Biochemist: Which surface of the target does this antibody Fv cover? The target is a DUF1871 family protein from Niallia taxi.

Its sequence is: MDNQEVNVELVMLLDEWDPFKIGKGNYDTEIADCVYAVHKIDNVEELAAKIQKIYEFSFEETIPMENCLSISAKLLLTKESGSCAL

The starting binder is: VH: EVQLVESGGGLVQPGGSLRLSCAASGFLFRAKAMNWVRQAPGKGLEWVSYILPGESNKYYADSVKGRFTISRDNAKNSLYLQMNSLRAEDTAVYYCARLGRRVSIYTGRYYDDYWGQGTLVTVSS VL: DIVMTQSPLSLPVTPGEPASISCRSSQSLLNIFGNNLLDWYLQKPGQSPQLLIYLASRRFSGVPDRFSGSGSGTDFTLKISRVEAEDVGVYYCMQSDDLFTFGQGTRLEIK

The predicted pose of the binder on its target:
Amino acid sequence: MDNQEVNVELVMLLDEWDPFKIGKGNYDTEIADCVYAVHKIDNVEELAAKIQKIYEFSFEETIPMENCLSISAKLLLTKESGSCAL
Amino acid sequence: EVQLVESGGGLVQPGGSLRLSCAASGFLFRAKAMNWVRQAPGKGLEWVSYILPGESNKYYADSVKGRFTISRDNAKNSLYLQMNSLRAEDTAVYYCARLGRRVSIYTGRYYDDYWGQGTLVTVSS
Amino acid sequence: DIVMTQSPLSLPVTPGEPASISCRSSQSLLNIFGNNLLDWYLQKPGQSPQLLIYLASRRFSGVPDRFSGSGSGTDFTLKISRVEAEDVGVYYCMQSDDLFTFGQGTRLEIK
């Protein structure tokens, strides 16, 4: 799976995540920033912290770290597999 | 129905100040980055300012930086533009707008593009 | 800063004939997802701008299929296959890769 296909799958995961329960399509800027971060960070805890900061920067609301760790693990598995089989 | 309604335009002298308001309804305002765009009479569109869904992160065109302040009140579904040190070249219709900036995967399904009717600001002696 | 340049600036067209508007950016608008962050707007006389085309080539909801966008990187084109009287107005391209920048506009008129 090429980088564009991986990026599509990462975006789909993040759009479905909806951490503030406000609905799909409300996080486009944050999702873009998270996808860039996934390509730069291989550590689950480091990526989770980055994701938390990205959303907090935009919304000024903190996502619980437990939730950020969960999505971070899913994103890194997707990057490593290069597939949407998750 | 989505509505963006600007107010607060008028006639003001050079060096003066004016505060524009935009009342939003029909969409989840607090989740959307919001913009001001202006159009001088007989001229093209010029992007002015942008604010993220939170109330702290703000961006400005070079032409207004240091003179204009964008703000929002998410509890009141309202966007504001404080304009100080006004100049004749600031004369324009000012639009409150939601301009889409999209990650590619969201193409077409949830693309937002909303504009108000505009409010006229005239800066003249 | 990204500069957006449109041509022509004035476009008189006979009804029923095609029209083509060019937009060029000072740097590539292609993102890592393979999309171009370039939109087209129409401002009809006395109205607010309305979105026609987003991501260079996608028609916005309710836009007739006679409107099409193409191009990639720095060079973009809006085409109208058969101009109708209701298409009169000013057409703007806009980049959204680094903040927002509009082109100068192209005034389409029926001759």

Structural biologist: It covers a helical face that includes target Val11, Ala32 and Val35, the loop around Asn26, and the stretch from Phe57 to Glu60. Every structure and outcome here is computed, with no binding measurements behind it. Numbering runs sequentially along each chain, and VH or VL marks a binder residue. Each variant is built on the best design so far, the reference, and compared with it.

Biochemist: Does VH arginine 109 to serine make the binder stick better?

Structural biologist: No, predicted binding is worse. VH Arg109, in CDR-H3, has no steady target contact in the starting model, and the variant cannot be placed reliably, so contacts do not explain the loss.

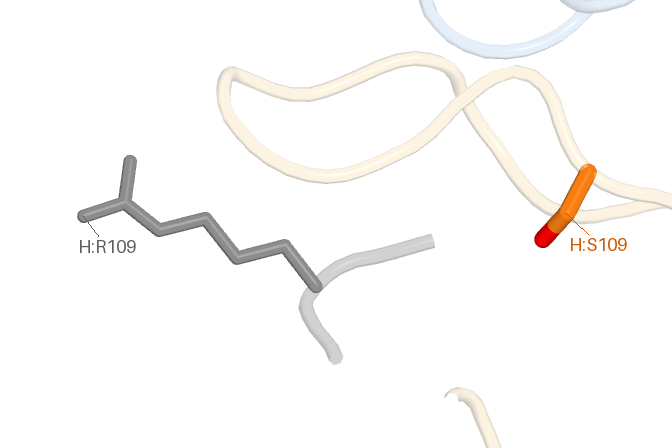
VH arginine 109 to serine, overlaid on the reference pose, with the old side chain gray and the new orange; target residues, blue elsewhere, are too distant to draw. Each close-up shows one of several predicted models, with close polar atoms joined by dashes; the discussion ignores those that don't recur across predictions.

Biochemist: Does VH alanine 33 to lysine enhance affinity?

Structural biologist: No, computed affinity is greatly diminished. VH Ala33, in CDR-H1, makes no consistent contact, and the lysine variant has no dependable pose to show why it suffers.

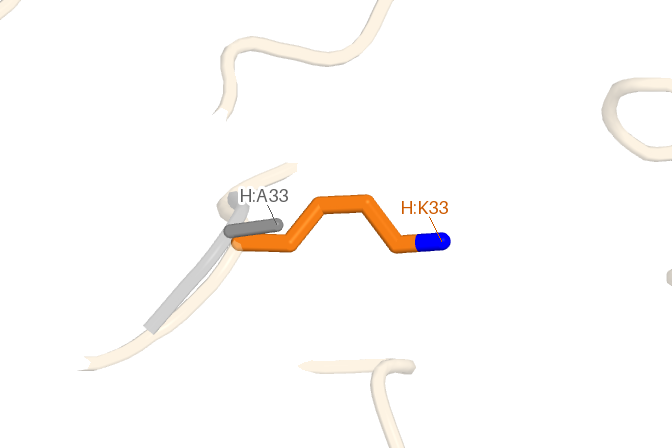
VH alanine 33 to lysine on the reference pose, with no target residue near enough to draw.

Biochemist: Is the target bound less tightly after VH lysine 32 to arginine?

Structural biologist: Yes, less tightly in the prediction. VH Lys32 hydrogen-bonds to target Asn26. Arginine keeps the charge but has a broader head that may fit less well here, though its placement is uncertain.

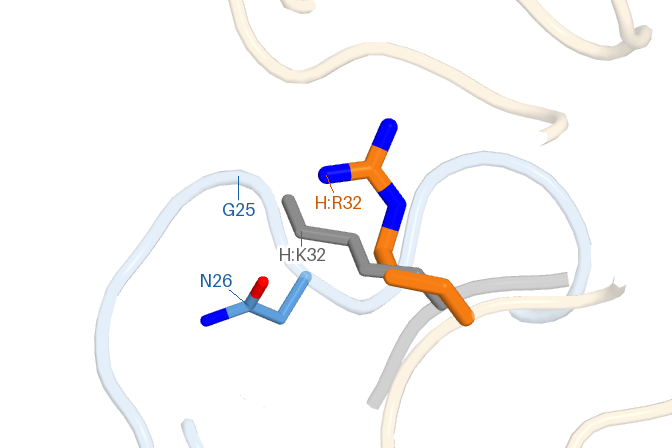
VH lysine 32 to arginine, beside target Gly25 and Asn26.

Biochemist: Does binding improve on combining VH lysine 32 to arginine, alanine 33 to lysine and serine 56 to lysine?

Structural biologist: Yes, predicted binding improves, and this becomes the reference. VH Arg32 only grazes target Asn26, giving up the hydrogen bond, while VH Lys33 gains one to target Thr29. In CDR-H2, VH Lys56 keeps the backbone hydrogen bond to target Glu60 and trades serine's other bond for packing. A positive charge plausibly suits that glutamate. Since the first two replacements each hurt alone, their effects seem to depend on context, but the third is never tested separately.

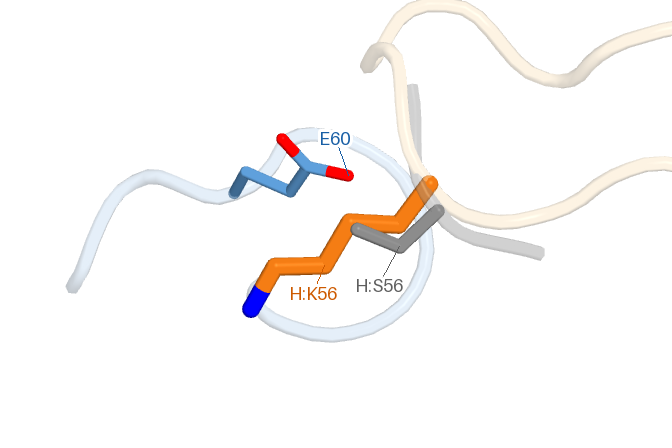
VH serine 56 to lysine, beside target Glu60.

Biochemist: Does the VH leucine 52 to serine variant show higher affinity than this reference?

Structural biologist: No, modelled affinity is far lower. VH Leu52 rests against target Phe57, and with serine the complex has no convincing arrangement. A small polar side chain probably cannot cover that aromatic ring as leucine does.

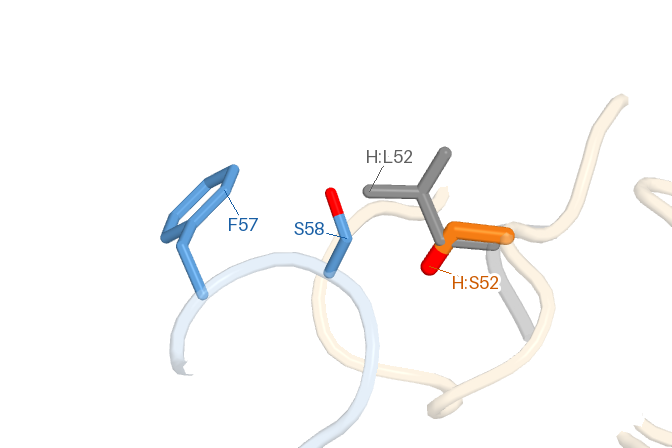
VH leucine 52 to serine on the reference pose, with target Phe57 and Ser58.

Biochemist: Does the hold loosen with VH alanine 31 to tyrosine, asparagine 57 to tyrosine and tyrosine 106 to phenylalanine?

Structural biologist: Yes, the predicted hold is much weaker. In the reference, VH Ala31 lies against target Ile22 and Asn26, VH Asn57 touches target Phe57 and hydrogen-bonds to its backbone, and VH Tyr106 covers target Val8 and Val11. Crowding or lost polar groups could be responsible, but the variant's pose is unresolved and no replacement can be singled out.

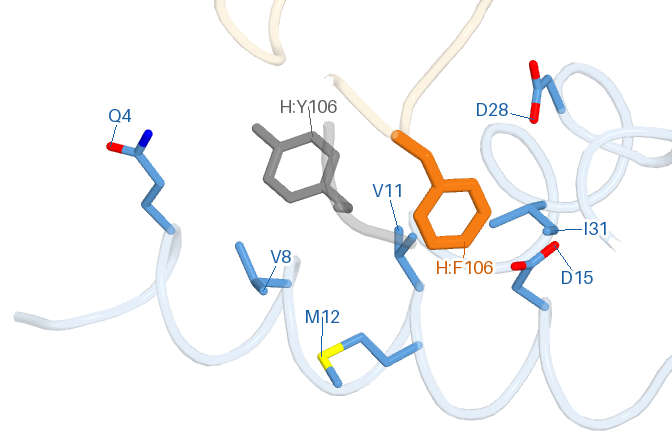
VH tyrosine 106 to phenylalanine, with target residues including Val8, Val11 and Asp15.

Biochemist: Do VH asparagine 57 to tryptophan, VH tyrosine 106 to methionine and VL isoleucine 32 to glutamine help it stick?

Structural biologist: No, computed binding is far worse. The variant removes the amide beside target Phe57, the ring over target Val8 and Val11, and the CDR-L1 isoleucine that meets target Val35 and makes a backbone hydrogen bond to Asn7. Any of these might matter, and no trustworthy pose emerges.

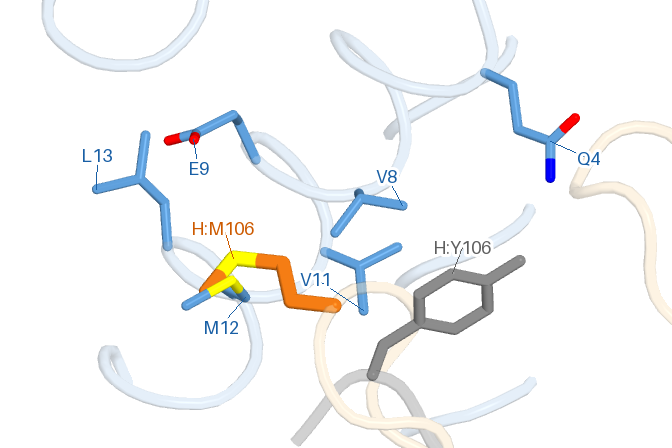
VH tyrosine 106 to methionine on the reference pose, near target Val8, Val11 and Met12.

Biochemist: Is affinity enhanced by VH arginine 102 to asparagine?

Structural biologist: No, predicted affinity is comparable, so arginine stays. VH Arg102 only brushes target Asp28 and Thr29, and asparagine still brushes Asp28. This side chain apparently contributes little here, despite the nearby acid.

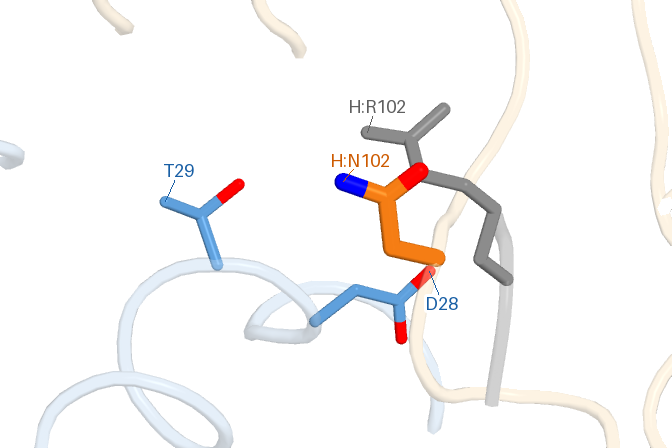
VH arginine 102 to asparagine, beside target Asp28 and Thr29.

Biochemist: Is the target held less tightly after VH lysine 33 to asparagine?

Structural biologist: No, about equally tightly in the model, and lysine stays. The hydrogen bond to target Thr29 fades to a light touch, while VH Ser104 gains packing against target Val11 and VH Arg109 against target Gly25. These shifts may offset each other.

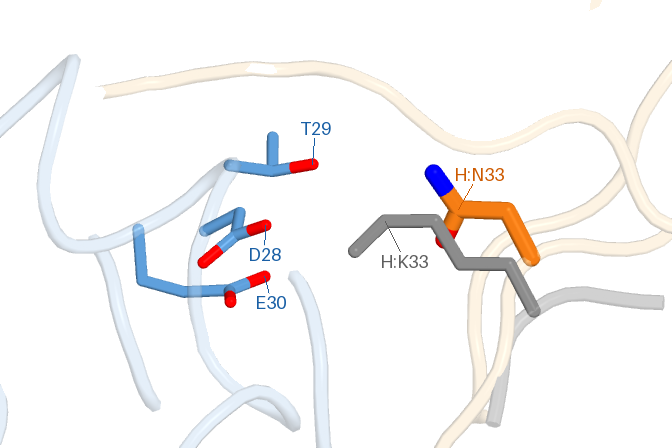
VH lysine 33 to asparagine, with target Asp28, Thr29 and Glu30.

Biochemist: Does VL glycine 34 to asparagine improve binding?

Structural biologist: Yes, it is predicted to, and the replacement is carried forward. Either residue only skims target Gln4. The gains lie elsewhere: VH Pro53 meets target Ser58, VH Arg102 makes a backbone hydrogen bond to target Asp28, and VH Val103 meets target Val11. Replacing a flexible glycine may settle CDR-L1 and shift how the whole Fv sits.

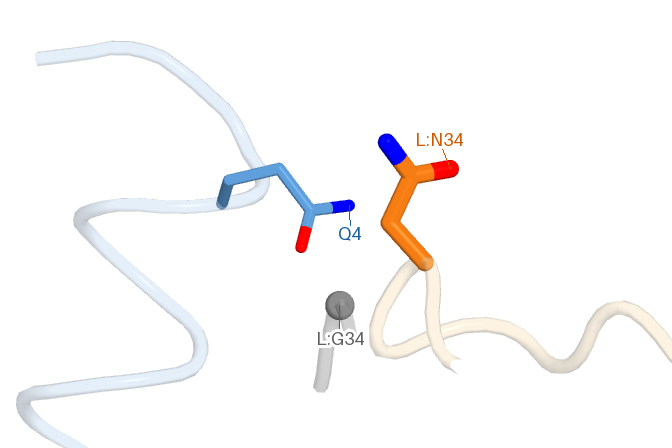
VL glycine 34 to asparagine, beside target Gln4.

Biochemist: Does VH arginine 30 to tyrosine raise affinity over the new reference?

Structural biologist: No, expected affinity falls sharply. VH Arg30 makes only glancing contact with target Ile22 and Phe59, and the tyrosine variant finds no well-defined placement. Such faint contacts do not account for so large a drop.

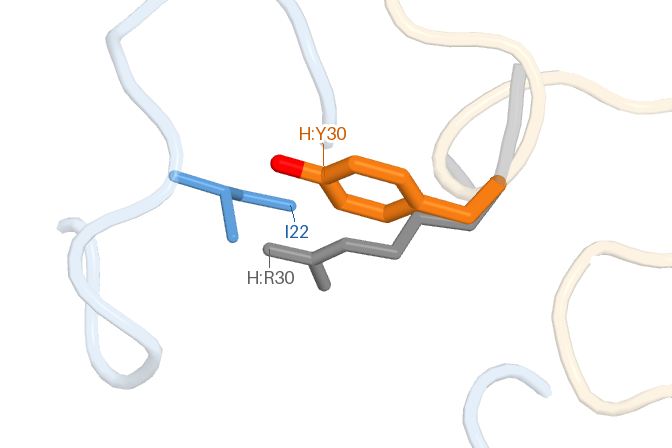
VH arginine 30 to tyrosine on the reference pose, near target Ile22.

Biochemist: Is binding looser after VH serine 104 to valine?

Structural biologist: No, it is modelled as tighter, and this becomes the reference. VH Val104 keeps the backbone hydrogen bond to target Asp28 and adds packing against target Val11. That nonpolar pairing may outweigh the losses: VH Pro53 leaves target Ser58, VH Val103 leaves target Val11, and VH Arg101 loses its hydrogen bond to the target's Gly25 backbone.

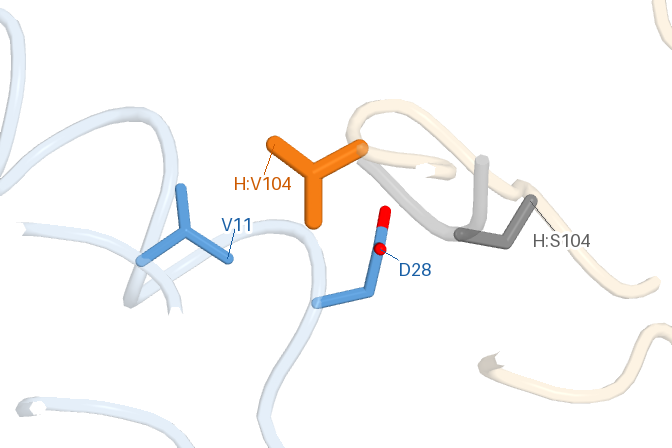
VH serine 104 to valine, with target Val11 and Asp28.

Biochemist: Does the binder stick better with VL phenylalanine 33 to leucine?

Structural biologist: No, predicted binding worsens. VL Phe33 spans target Asn7, Val11, Ala32 and Val35, and leucine reaches all but Asn7. VH Val103 also loses its backbone hydrogen bond to target Asp28 and its contact with Ala32, and VL Ile32 loses its backbone bond to target Gln4. The larger ring probably helps seat both loops.

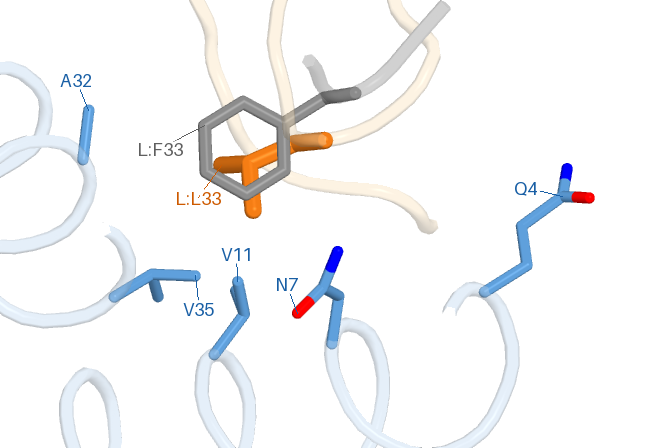
VL phenylalanine 33 to leucine, among target Gln4, Asn7, Val11, Ala32 and Val35.

Biochemist: Is affinity enhanced with VH alanine 31 to glycine, proline 53 to aspartate and tyrosine 110 to aspartate?

Structural biologist: Yes, computed affinity is greatly enhanced, and all three are kept. VH Asp53 retains proline's packing against target Phe59 and adds a backbone-to-backbone hydrogen bond with Ser58, although it sits near the like-charged target Glu30. VH Gly31 trades packing against target Asn26 for faint contacts, and VH position 110 has no steady contact before or after. VH Arg101 regains its bond to target Gly25 and meets Asp28, VH Arg102 meets target Ala32, and VH Lys33 loses its bond to target Thr29. The loops may be seated better, but the credit cannot be divided.

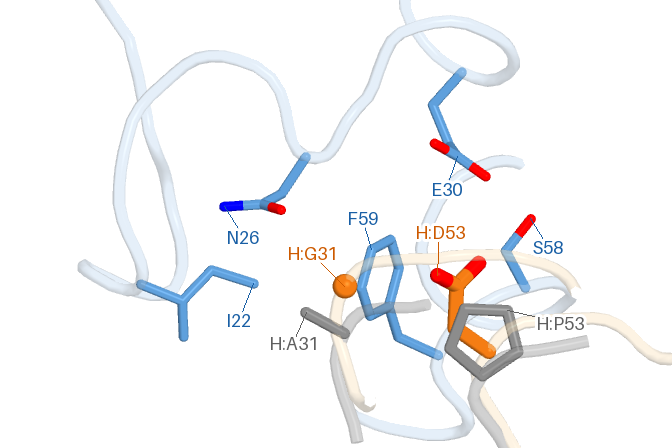
VH proline 53 to aspartate and alanine 31 to glycine, with target Ile22, Asn26, Glu30, Ser58 and Phe59.

Biochemist: Is the target bound less tightly after VH glycine 31 to valine, valine 104 to serine and tyrosine 106 to tryptophan?

Structural biologist: Yes, far less tightly by prediction. VH Val31 presses against target Ile22 and Phe59, VH Trp106 adds target Asn7 to tyrosine's contacts, and VH Ser104 keeps the backbone bond to target Asp28. However, VH Leu28 loses target Ile22, and VH Arg101 loses target Gly25 and Asp28. Added bulk may displace neighbours, and the serine also undoes an earlier gain.

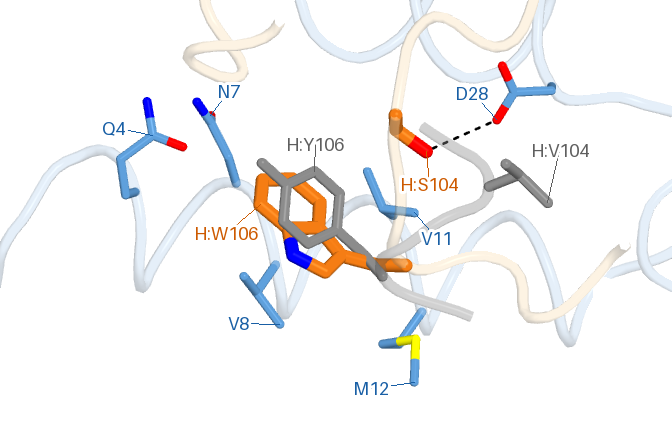
VH tyrosine 106 to tryptophan and valine 104 to serine, near target Asn7, Val8, Val11 and Asp28.

Biochemist: Do VH tyrosine 106 to asparagine, VH arginine 109 to serine and VL asparagine 31 to tyrosine improve binding?

Structural biologist: No, modelled binding is much worse. VH Asn106 scarcely reaches target Val8 and Met12, where tyrosine covers Val8 and Val11. VH Arg109 by now forms a salt bridge with target Asp15 and lies against Lys24 and Gly25, all lost with serine. VH Val103 also leaves target Val11 and Ile31, and VH Arg101 loses its bond to target Gly25. VL Tyr31 gains packing against target Ala32, and VH Arg32 bonds to target Gly25 and Asn26, apparently too little to compensate.

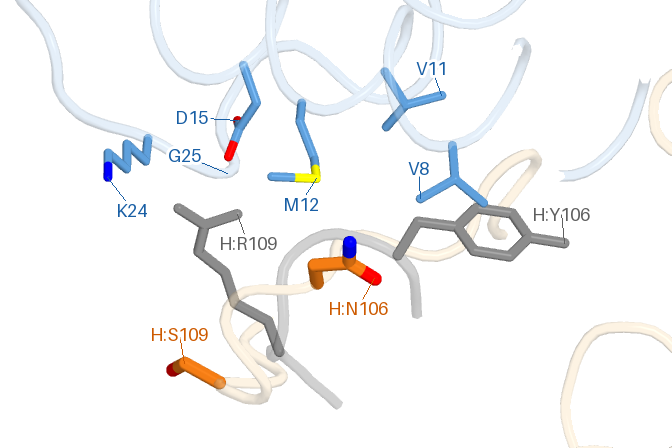
VH tyrosine 106 to asparagine and arginine 109 to serine, near target Val8, Val11, Asp15, Lys24 and Gly25.

Biochemist: Which design comes out best overall?

Structural biologist: The one carrying VH Gly31, Arg32, Lys33, Asp53, Lys56, Val104 and Asp110, with VL Asn34. It is predicted to bind far better than the start, and its interface is modelled with confidence.

Its sequence is: VH: EVQLVESGGGLVQPGGSLRLSCAASGFLFRGRKMNWVRQAPGKGLEWVSYILDGEKNKYYADSVKGRFTISRDNAKNSLYLQMNSLRAEDTAVYYCARLGRRVVIYTGRDYDDYWGQGTLVTVSS VL: DIVMTQSPLSLPVTPGEPASISCRSSQSLLNIFNNNLLDWYLQKPGQSPQLLIYLASRRFSGVPDRFSGSGSGTDFTLKISRVEAEDVGVYYCMQSDDLFTFGQGTRLEIK

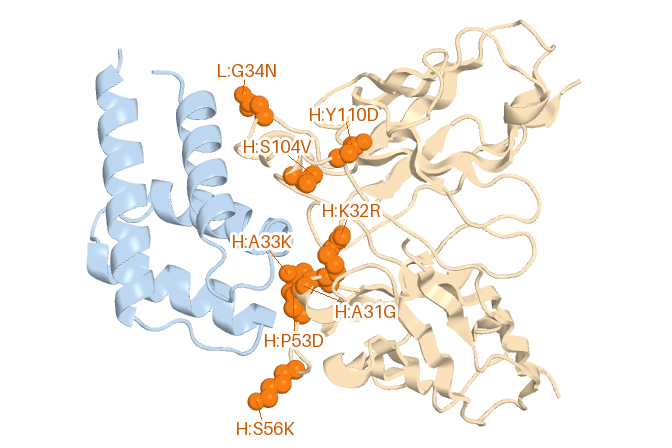
The final complex, with the target pale blue, the binder pale orange and side chains that differ from the start as orange spheres.

Biochemist: So what does this target want from a binder?

Structural biologist: The predictions favor nonpolar cover on two patches: VL Phe33, VH Val103 and VH Tyr106 around target Val11, and VH Leu52 on target Phe57. Single replacements support the aromatic ring at VL 33, leucine at VH 52 and valine at VH 104, although that valine's packing does not persist in the final model. The case for VH Tyr106 rests on combined replacements.

Backbone hydrogen bonds tie CDR-H3 to target Asp28, and CDR-H2 to target Phe57, Ser58 and Glu60. The favored design also sets positive side chains against acids, with VH Arg30, Lys33 and Arg109 bridging to target Glu61, Glu30 and Asp15 respectively, though asparagine is tolerated at VH 33 in an earlier reference.

The predictions argue against shrinking the nonpolar anchors or removing the arginines at VH 30 and 109, and less certainly against bulk at VH 31 and 57. They also favor judging replacements in combination, since one that hurts alone can belong to a better design.